# Fitting a nanobody to a Saccharopolyspora DUF2188 domain

A histidine sits between nearby valines on the first strand of this target, a DUF2188 domain-containing protein from Saccharopolyspora. Its ring can both stack and hydrogen-bond. Every structure and binding effect here comes from computation, not experiment.

Target: MSVLHVVPAERIGDGWKVVGADAAERRVPCQADAVEDACLELRYEGGEVVIHDLRGRVRDKRTVRPG

Starting nanobody: QVQLQESGGGLVQAGGSLRLSCAASGGTFSRYAMAWFRQAPGKAREFAAGISSSGSSTDYEDSVKGRFTISRDNAKNTMYLQMNSLKPEDTAVYYCAANLFDLRSGRRDESAYYYWGKGTQVTVSS

Modelled complex:
């Protein structure tokens, strides 16, 4: 099962990151767009998007069904 | 597919030492923030020690400072907890925890970690 994490960037003002288990990551300016981007990445294989708050806590999860 | 497996637990006399290991598989270990949590019988699971992905930053719960040392070997995909001067109150199940990124804050909060091992029992007798 593929898992992507949506997390705040290291510096304040640098937005959000989409992070995969293979150390792949990319920056996205806002959380909502990062979540959509992660869901889109998983649209074929499916998986789970794990959403962290500004303190790093797991806040929510989205299951993406294989397309 | 990130999996964590603890080892090194056991029974030890007070004042003794143990070294716990957490072997990781899946993904790129050198990118993971990691921690040890422990759960004593009848108590909530609590933070014991944490370490950044490079190993350059560590944090310890006050009751274990000076006695426990967290470390990691990124070439072996393994994190360690050296526990010295053990006390009966250190008796707990010790859990390895990880996330795929360094935490900006909340390193001590168990809800910040997505990946968990099954735990290893440490029992310290008087």
């Amino acid at each position: 099962m593929s898992v992507l994490h949506v997390v705040p960037a290291e510096r304040i003002g640098d937005g959000w990151k989409v992070v995969g288990a293979d150390a792949a990551e990319r920056r996205v300016p806002c959380q909502a767009d990062a979540v959509e981007d992660a869901c889109l990445e998983l649209r074929y294989e499916g998986g789970e998007v794990v959403i962290h708050d500004l303190r790093g806590r797991v806040r929510d999860k989205r299951t993406v069904r294989p397309g | 597919q990130v999996q964590l497996q603890e080892s090194g637990g056991g029974l030890v006399q007070a004042g003794g030492s143990l070294r716990l290991s957490c072997a990781a598989s899946g993904g790129t270990f050198s990118r993971y923030a990691m921690a040890w949590f422990r759960q004593a019988p009848g108590k909530a699971r609590e933070f014991a020690a944490g370490i950044s992905s490079s190993g350059s930053s560590t944090d310890y719960e006050d009751s274990v400072k000076g006695r426990f040392t967290i470390s990691r070997d990124n070439a072996k995909n393994t994190m360690y907890l050296q526990m010295n001067s053990l006390k009966p109150e250190d008796t707990a199940v010790y859990y390895c925890a990880a996330n795929l990124f360094d935490l900006r804050s909340g390193r001590r909060d168990e809800s910040a970690y997505y990946y968990w091992g099954k735990g290893t029992q440490v029992t310290v007798s008087s």

Numbering runs sequentially along each chain, without an antibody scheme. Substitutions are always in the binder, and "the parent" is the best design so far.

## The R57 loop and the H5 strand

With R31->K and S111->Q, the binder is predicted to bind more tightly, and this variant becomes the parent. The starting design has no reliable docked position. Now K31 in CDR1 rests against target A23, while Q111 in CDR3 lies along target R57 and pairs backbones with V58. Either substitution could be responsible.

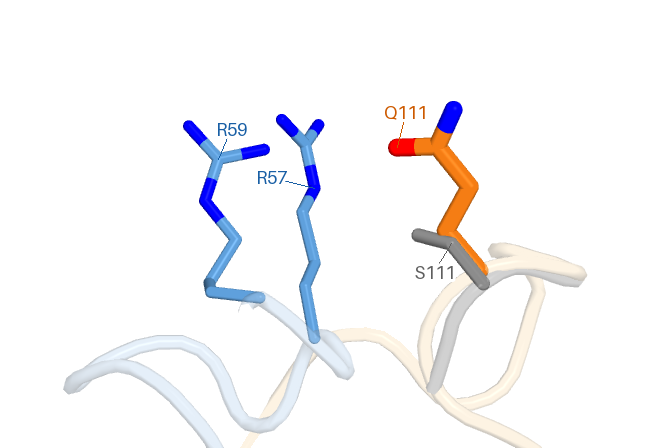
S111->Q beside target R57 and R59, with the old side chain gray, the new one orange and the target blue. The close-ups each come from a single predicted structure, whose polar contacts are dashed; only those that persist from model to model count as bonds in the text.

G26->S, D109->G and Y115->F together appear to impair predicted binding severely, leaving no dependable pose. In the parent, G26 only grazes target A21, but D109 forms a salt bridge with R57, and Y115 both contacts and hydrogen-bonds to H5. Removing the carboxylate and the hydroxyl plausibly costs those polar links.

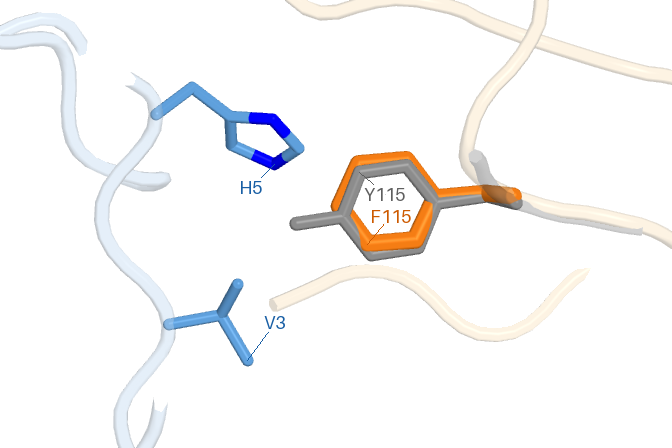
Y115->F near target V3 and H5, overlaid on the parent's pose.

Next come S105->Q and Y114->H. Predicted binding is greatly diminished, and the placement becomes uncertain. The parent's S105 hydrogen-bonds to the backbone of target R55, while Y114 covers V3, H5, V50 and V58 and hydrogen-bonds to E48. A shorter histidine may be unable to do both jobs.

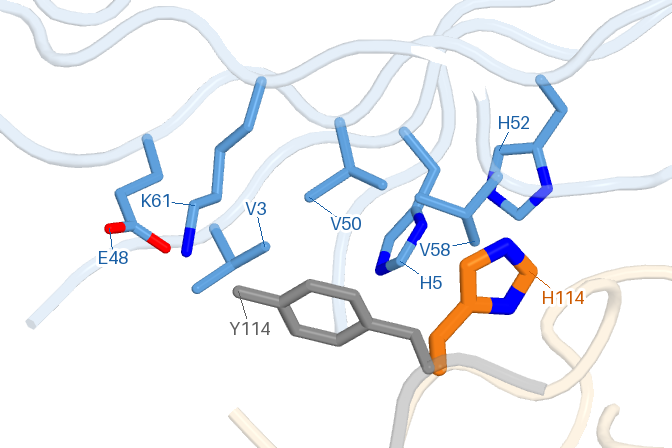
Y114->H among target H5, E48 and V50, overlaid on the parent's pose.

## The surface from H5 to A23

When Y32->F, L100->A and L103->R enter the parent, predicted binding improves greatly, and all three are kept. The pose shifts. Y32 has no consistent contact, whereas F32 lies against target H5, G20 and A21. A100 keeps the H5 contact but gives up leucine's contact with A21, perhaps making room for F32.

R103 replaces a leucine that only brushes target G56. It lies along E10, a suitable neighbor for a positive side chain, and hydrogen-bonds to the backbone of A9 and E10. Binder F101 also moves from target H52 to P8 and R55, T28 gains D22, and R104 loses its bond to A9. No single substitution can claim the gain.

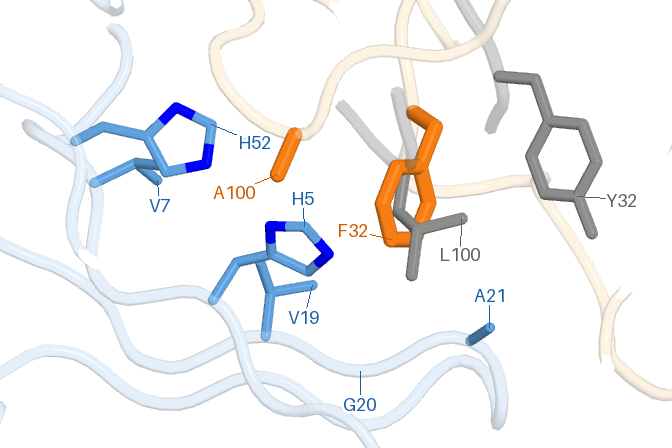
L100->A and Y32->F near target H5, G20 and A21.

The binder with K31->A and F101->W should bind less avidly than the parent, which stays. A31 retains target A23 but loses V19. W101 keeps P8, R55 and G56, adds V7 and hydrogen-bonds to the P8 backbone. However, binder R103 loses its bond to A9 and T28 loses A23, so the larger ring may gain contacts at other residues' expense.

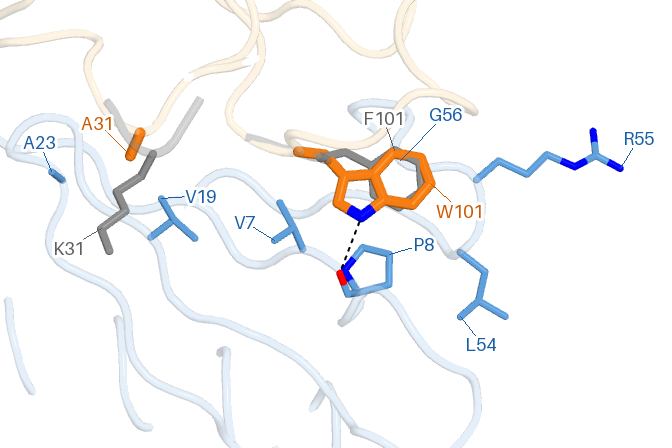
F101->W and K31->A near target V7, P8, V19 and A23.

F32->V and Y114->D yield a far looser predicted binder with no settled pose. Both remove rings from target H5. Valine offers less surface, and aspartate would put a negative charge near target E48, where tyrosine makes a hydrogen bond.

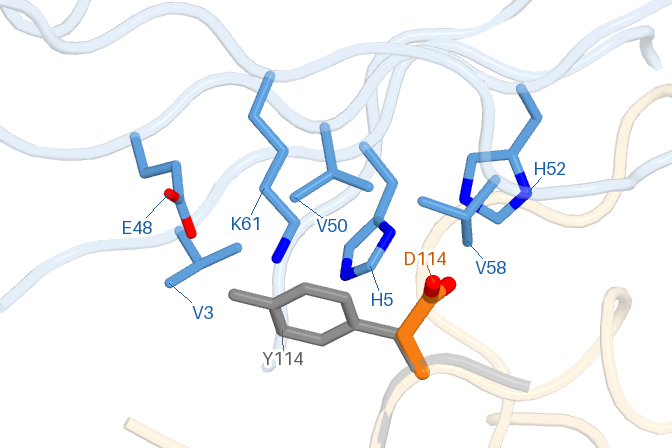
Y114->D near target H5, E48 and V50, overlaid on the parent's pose.

With F32->L, N99->L and F101->S, predicted binding is much weaker and the docking unreliable. N99 in CDR3 only skims target H52 and G56. The lost rings look more costly, especially as serine can hardly replace F101 against P8, R55 and G56.

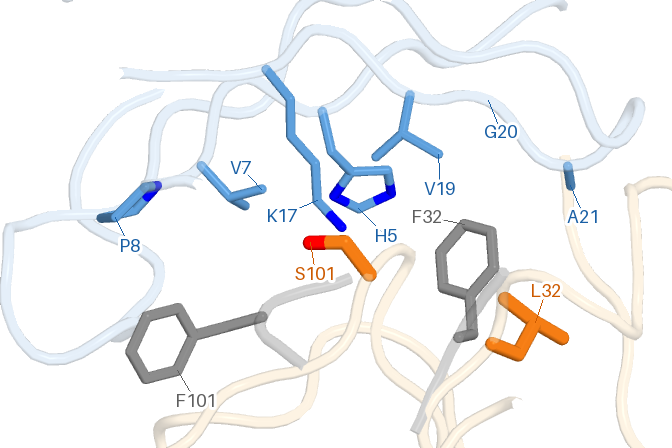
F101->S and F32->L near target H5, P8 and A21, overlaid on the parent's pose.

A100->N and F101->N appear to damage predicted binding badly, and no clear pose emerges. Polar amides replace the methyl against target H5 and the ring against P8. They may be hard to bury without hydrogen-bond partners.

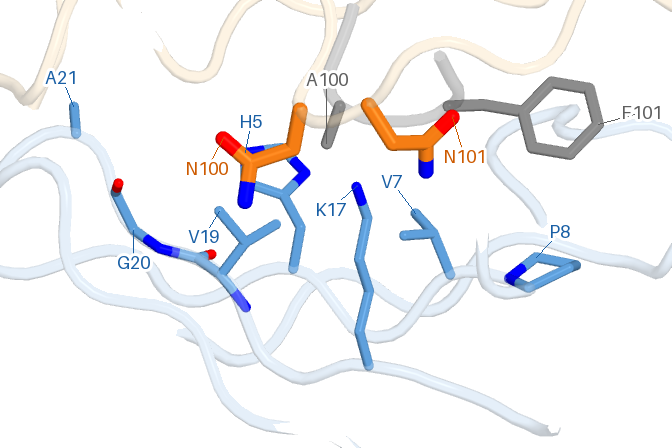
F101->N and A100->N near target H5, V7 and P8, overlaid on the parent's pose.

## Around E48 and A21

Here the substitutions are G27->Y, F32->N and Y114->F. Predicted binding drops sharply, with no trustworthy pose. A bulky ring replaces a CDR1 glycine at the edge of target A21, the ring at 32 disappears, and position 114 loses the hydroxyl that reaches E48. Any of these could hurt.

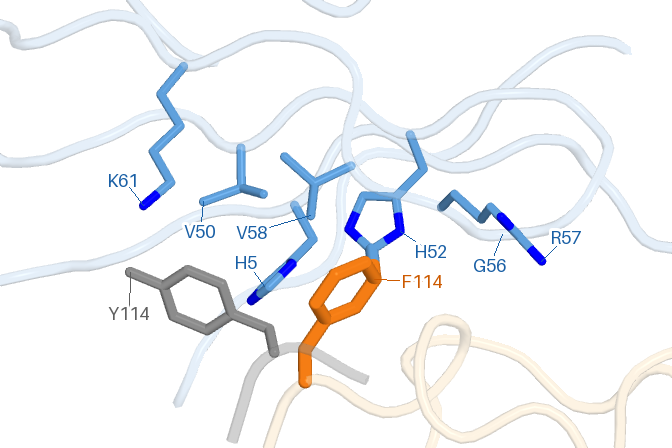
Y114->F near target H5, V50 and V58.

When G27->K and Y114->F are introduced, predicted binding is greatly weakened, although a pose survives. K27 only grazes target A21 and D22. F114 keeps H5 and V50 but loses V3 and the E48 hydrogen bond. Binder T28 and K31 also leave A23, and F32 leaves H5, while T28 gains G20 and A100 gains V19. The hydroxyl probably matters, but replacing glycine could also disturb CDR1.

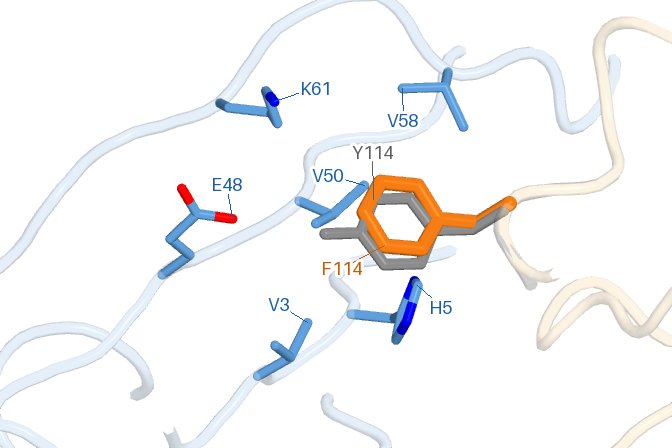
Y114->F near target V3, H5, E48 and V50.

The binder with F32->Y, N99->H and F101->T should bind far less avidly, and it cannot be placed with confidence. Position 32 reverts to the tyrosine that earlier made no lasting contact, histidine adds bulk near target H52, and threonine likely covers P8 poorly.

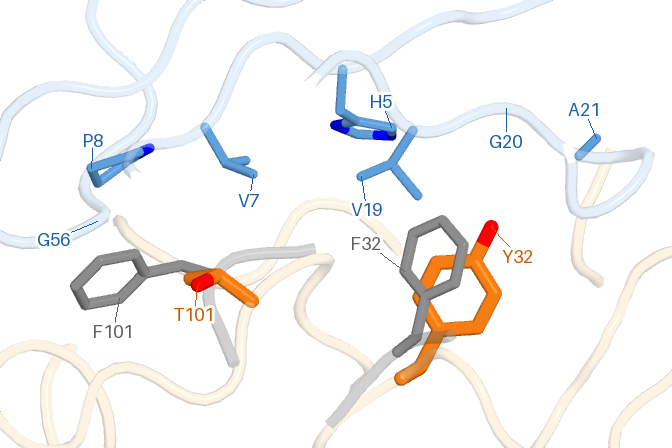
F101->T and F32->Y near target H5, P8 and A21.

## The rim and the CDR3 contacts

F29->M and R107->L yield a tighter predicted binder, which becomes the parent. Position 29 in CDR1 just brushes target A21 before and after, and position 107 in CDR3 has no stable target contact either way. Binder Q111 even loses a hydrogen bond to R57. The contacts do not explain this gain.

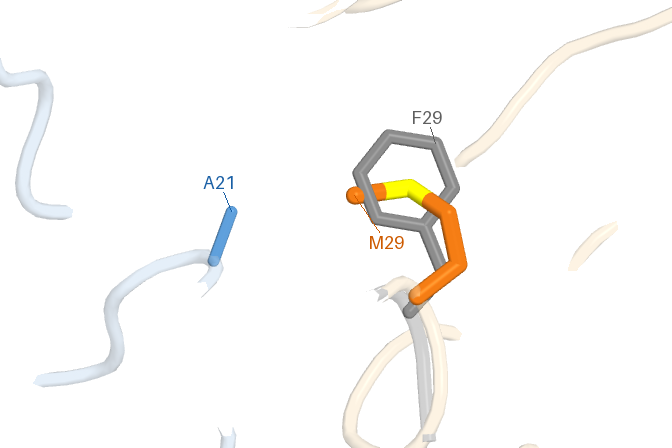
F29->M beside target A21.

With A100->I, A112->P and Y114->I, the binder is expected to bind much less tightly, and its pose is unresolved. Isoleucine may crowd target H5 at 100 and cannot hydrogen-bond to E48 at 114. A112 lightly contacts H52 and G56 through V58, and proline could distort the backbone next to binder Q111.

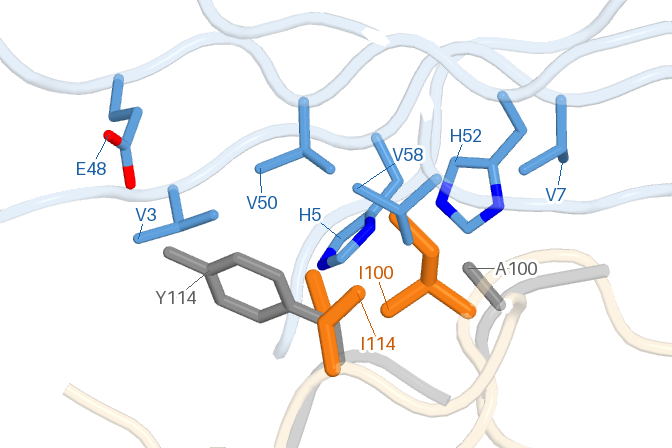
Y114->I and A100->I near target H5, E48 and V50, overlaid on the parent's pose.

T28->W and Q111->W appear to impair predicted binding. W111 preserves the contact with target R57 and the backbone bond to V58, so more changes in CDR1. W28 rests on A21 but loses threonine's backbone bond there and its contacts with D22 and A23. Binder K31 trades A23 for V19 and bonds to the G20 and A21 backbone, while F32 loses V19 and G20. Bulk at 28 may unseat the loop.

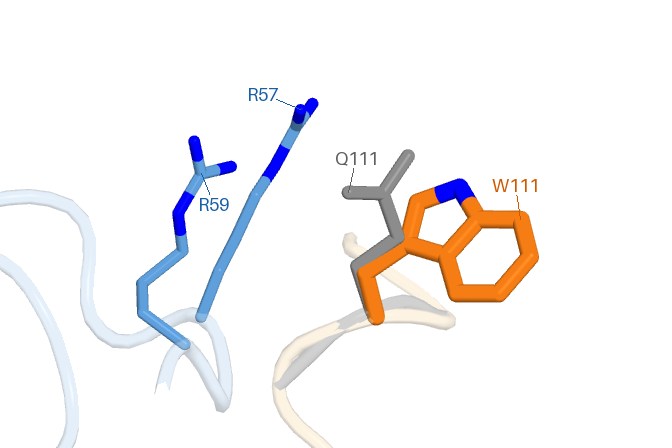
Q111->W beside target R57 and R59.

Now consider N99->D, A100->G and R103->P. Predicted binding is heavily diminished, with no reliable docking. Aspartate adds charge near target H52, glycine removes the methyl against H5, and proline cannot donate arginine's hydrogen bonds to the A9 and E10 backbone.

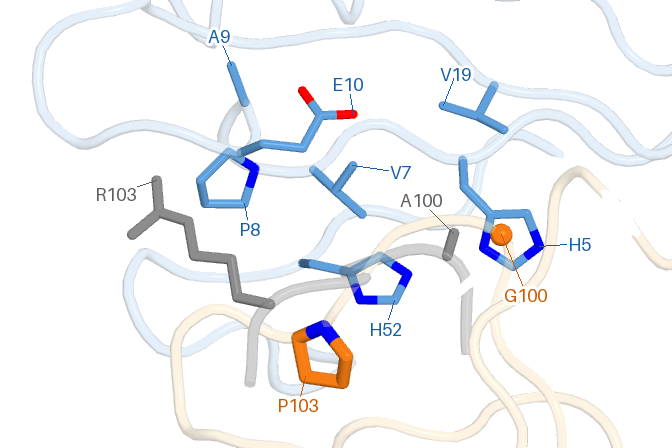
R103->P and A100->G near target H5, A9 and E10, overlaid on the parent's pose.

When F101->L and R103->P are introduced, predicted binding again falls steeply and the pose is uncertain. Leucine stays hydrophobic but lacks a flat face for target P8, R55 and G56. Since proline also removes the arginine beside E10, leucine's own effect is unknown.

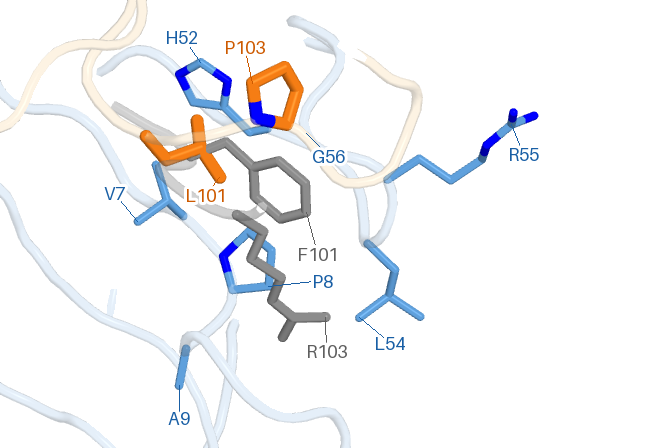
F101->L and R103->P near target P8, A9 and R55.

The binder with N99->D and Y114->F should bind far less avidly, and it has no convincing pose. Losing the hydrogen bond to target E48 is again a plausible cause, though the new charge near H52 could contribute.

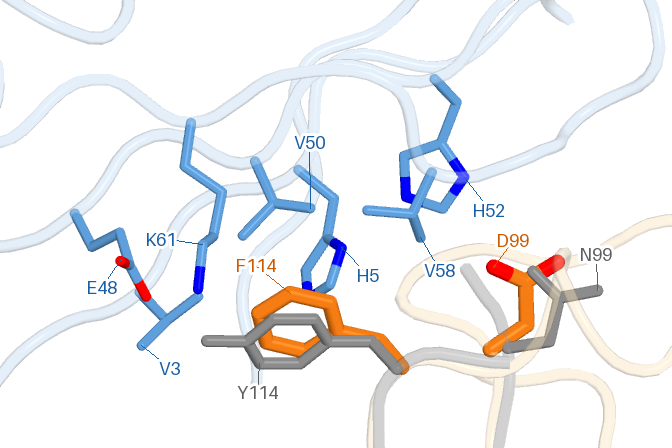
Y114->F and N99->D near target H5, E48 and H52, overlaid on the parent's pose.

## What the target wants

The best design carries R31->K, S111->Q, Y32->F, L100->A, L103->R, F29->M and R107->L. It is predicted to bind far better than the start, with a moderately confident interface.

Final nanobody: QVQLQESGGGLVQAGGSLRLSCAASGGTMSKFAMAWFRQAPGKAREFAAGISSSGSSTDYEDSVKGRFTISRDNAKNTMYLQMNSLKPEDTAVYYCAANAFDRRSGLRDEQAYYYWGKGTQVTVSS

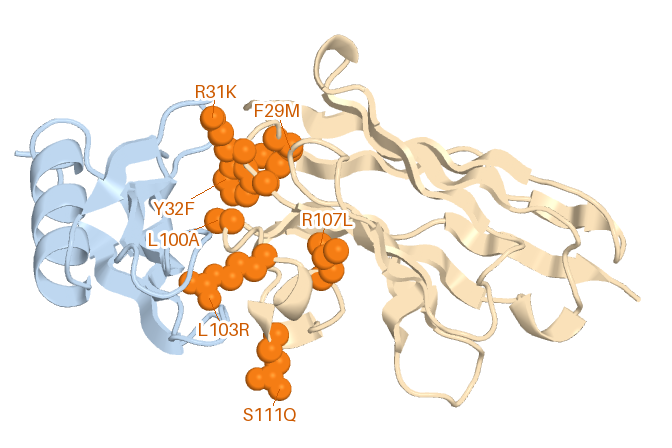
The whole final complex, with the target pale blue, the binder pale orange and changed side chains as orange spheres.

The predictions favor surrounding target H5 with aromatic rings at binder positions 32, 114 and 115, plus a small alanine at 100. Tyrosine suits 114 and 115, where it can hydrogen-bond to target E48 and H5 respectively. Phenylalanine suits 32, against V19 through A21, and 101, against P8, R55 and G56.

Around that core, they favor binder R103 at target A9 and E10, D109 paired with R57, and Q111 backbone-bonded to V58. A compact T28 and K31 hold the A21 to A23 loop. Binder D102 remains near the like-charged target E10, a possible liability that no variant tests.

The predictions argue against removing those rings or tyrosine hydroxyls, adding bulk at 27, 28 or 101, and putting proline at 103 or 112. Because every variant combines substitutions, each preference is an inference.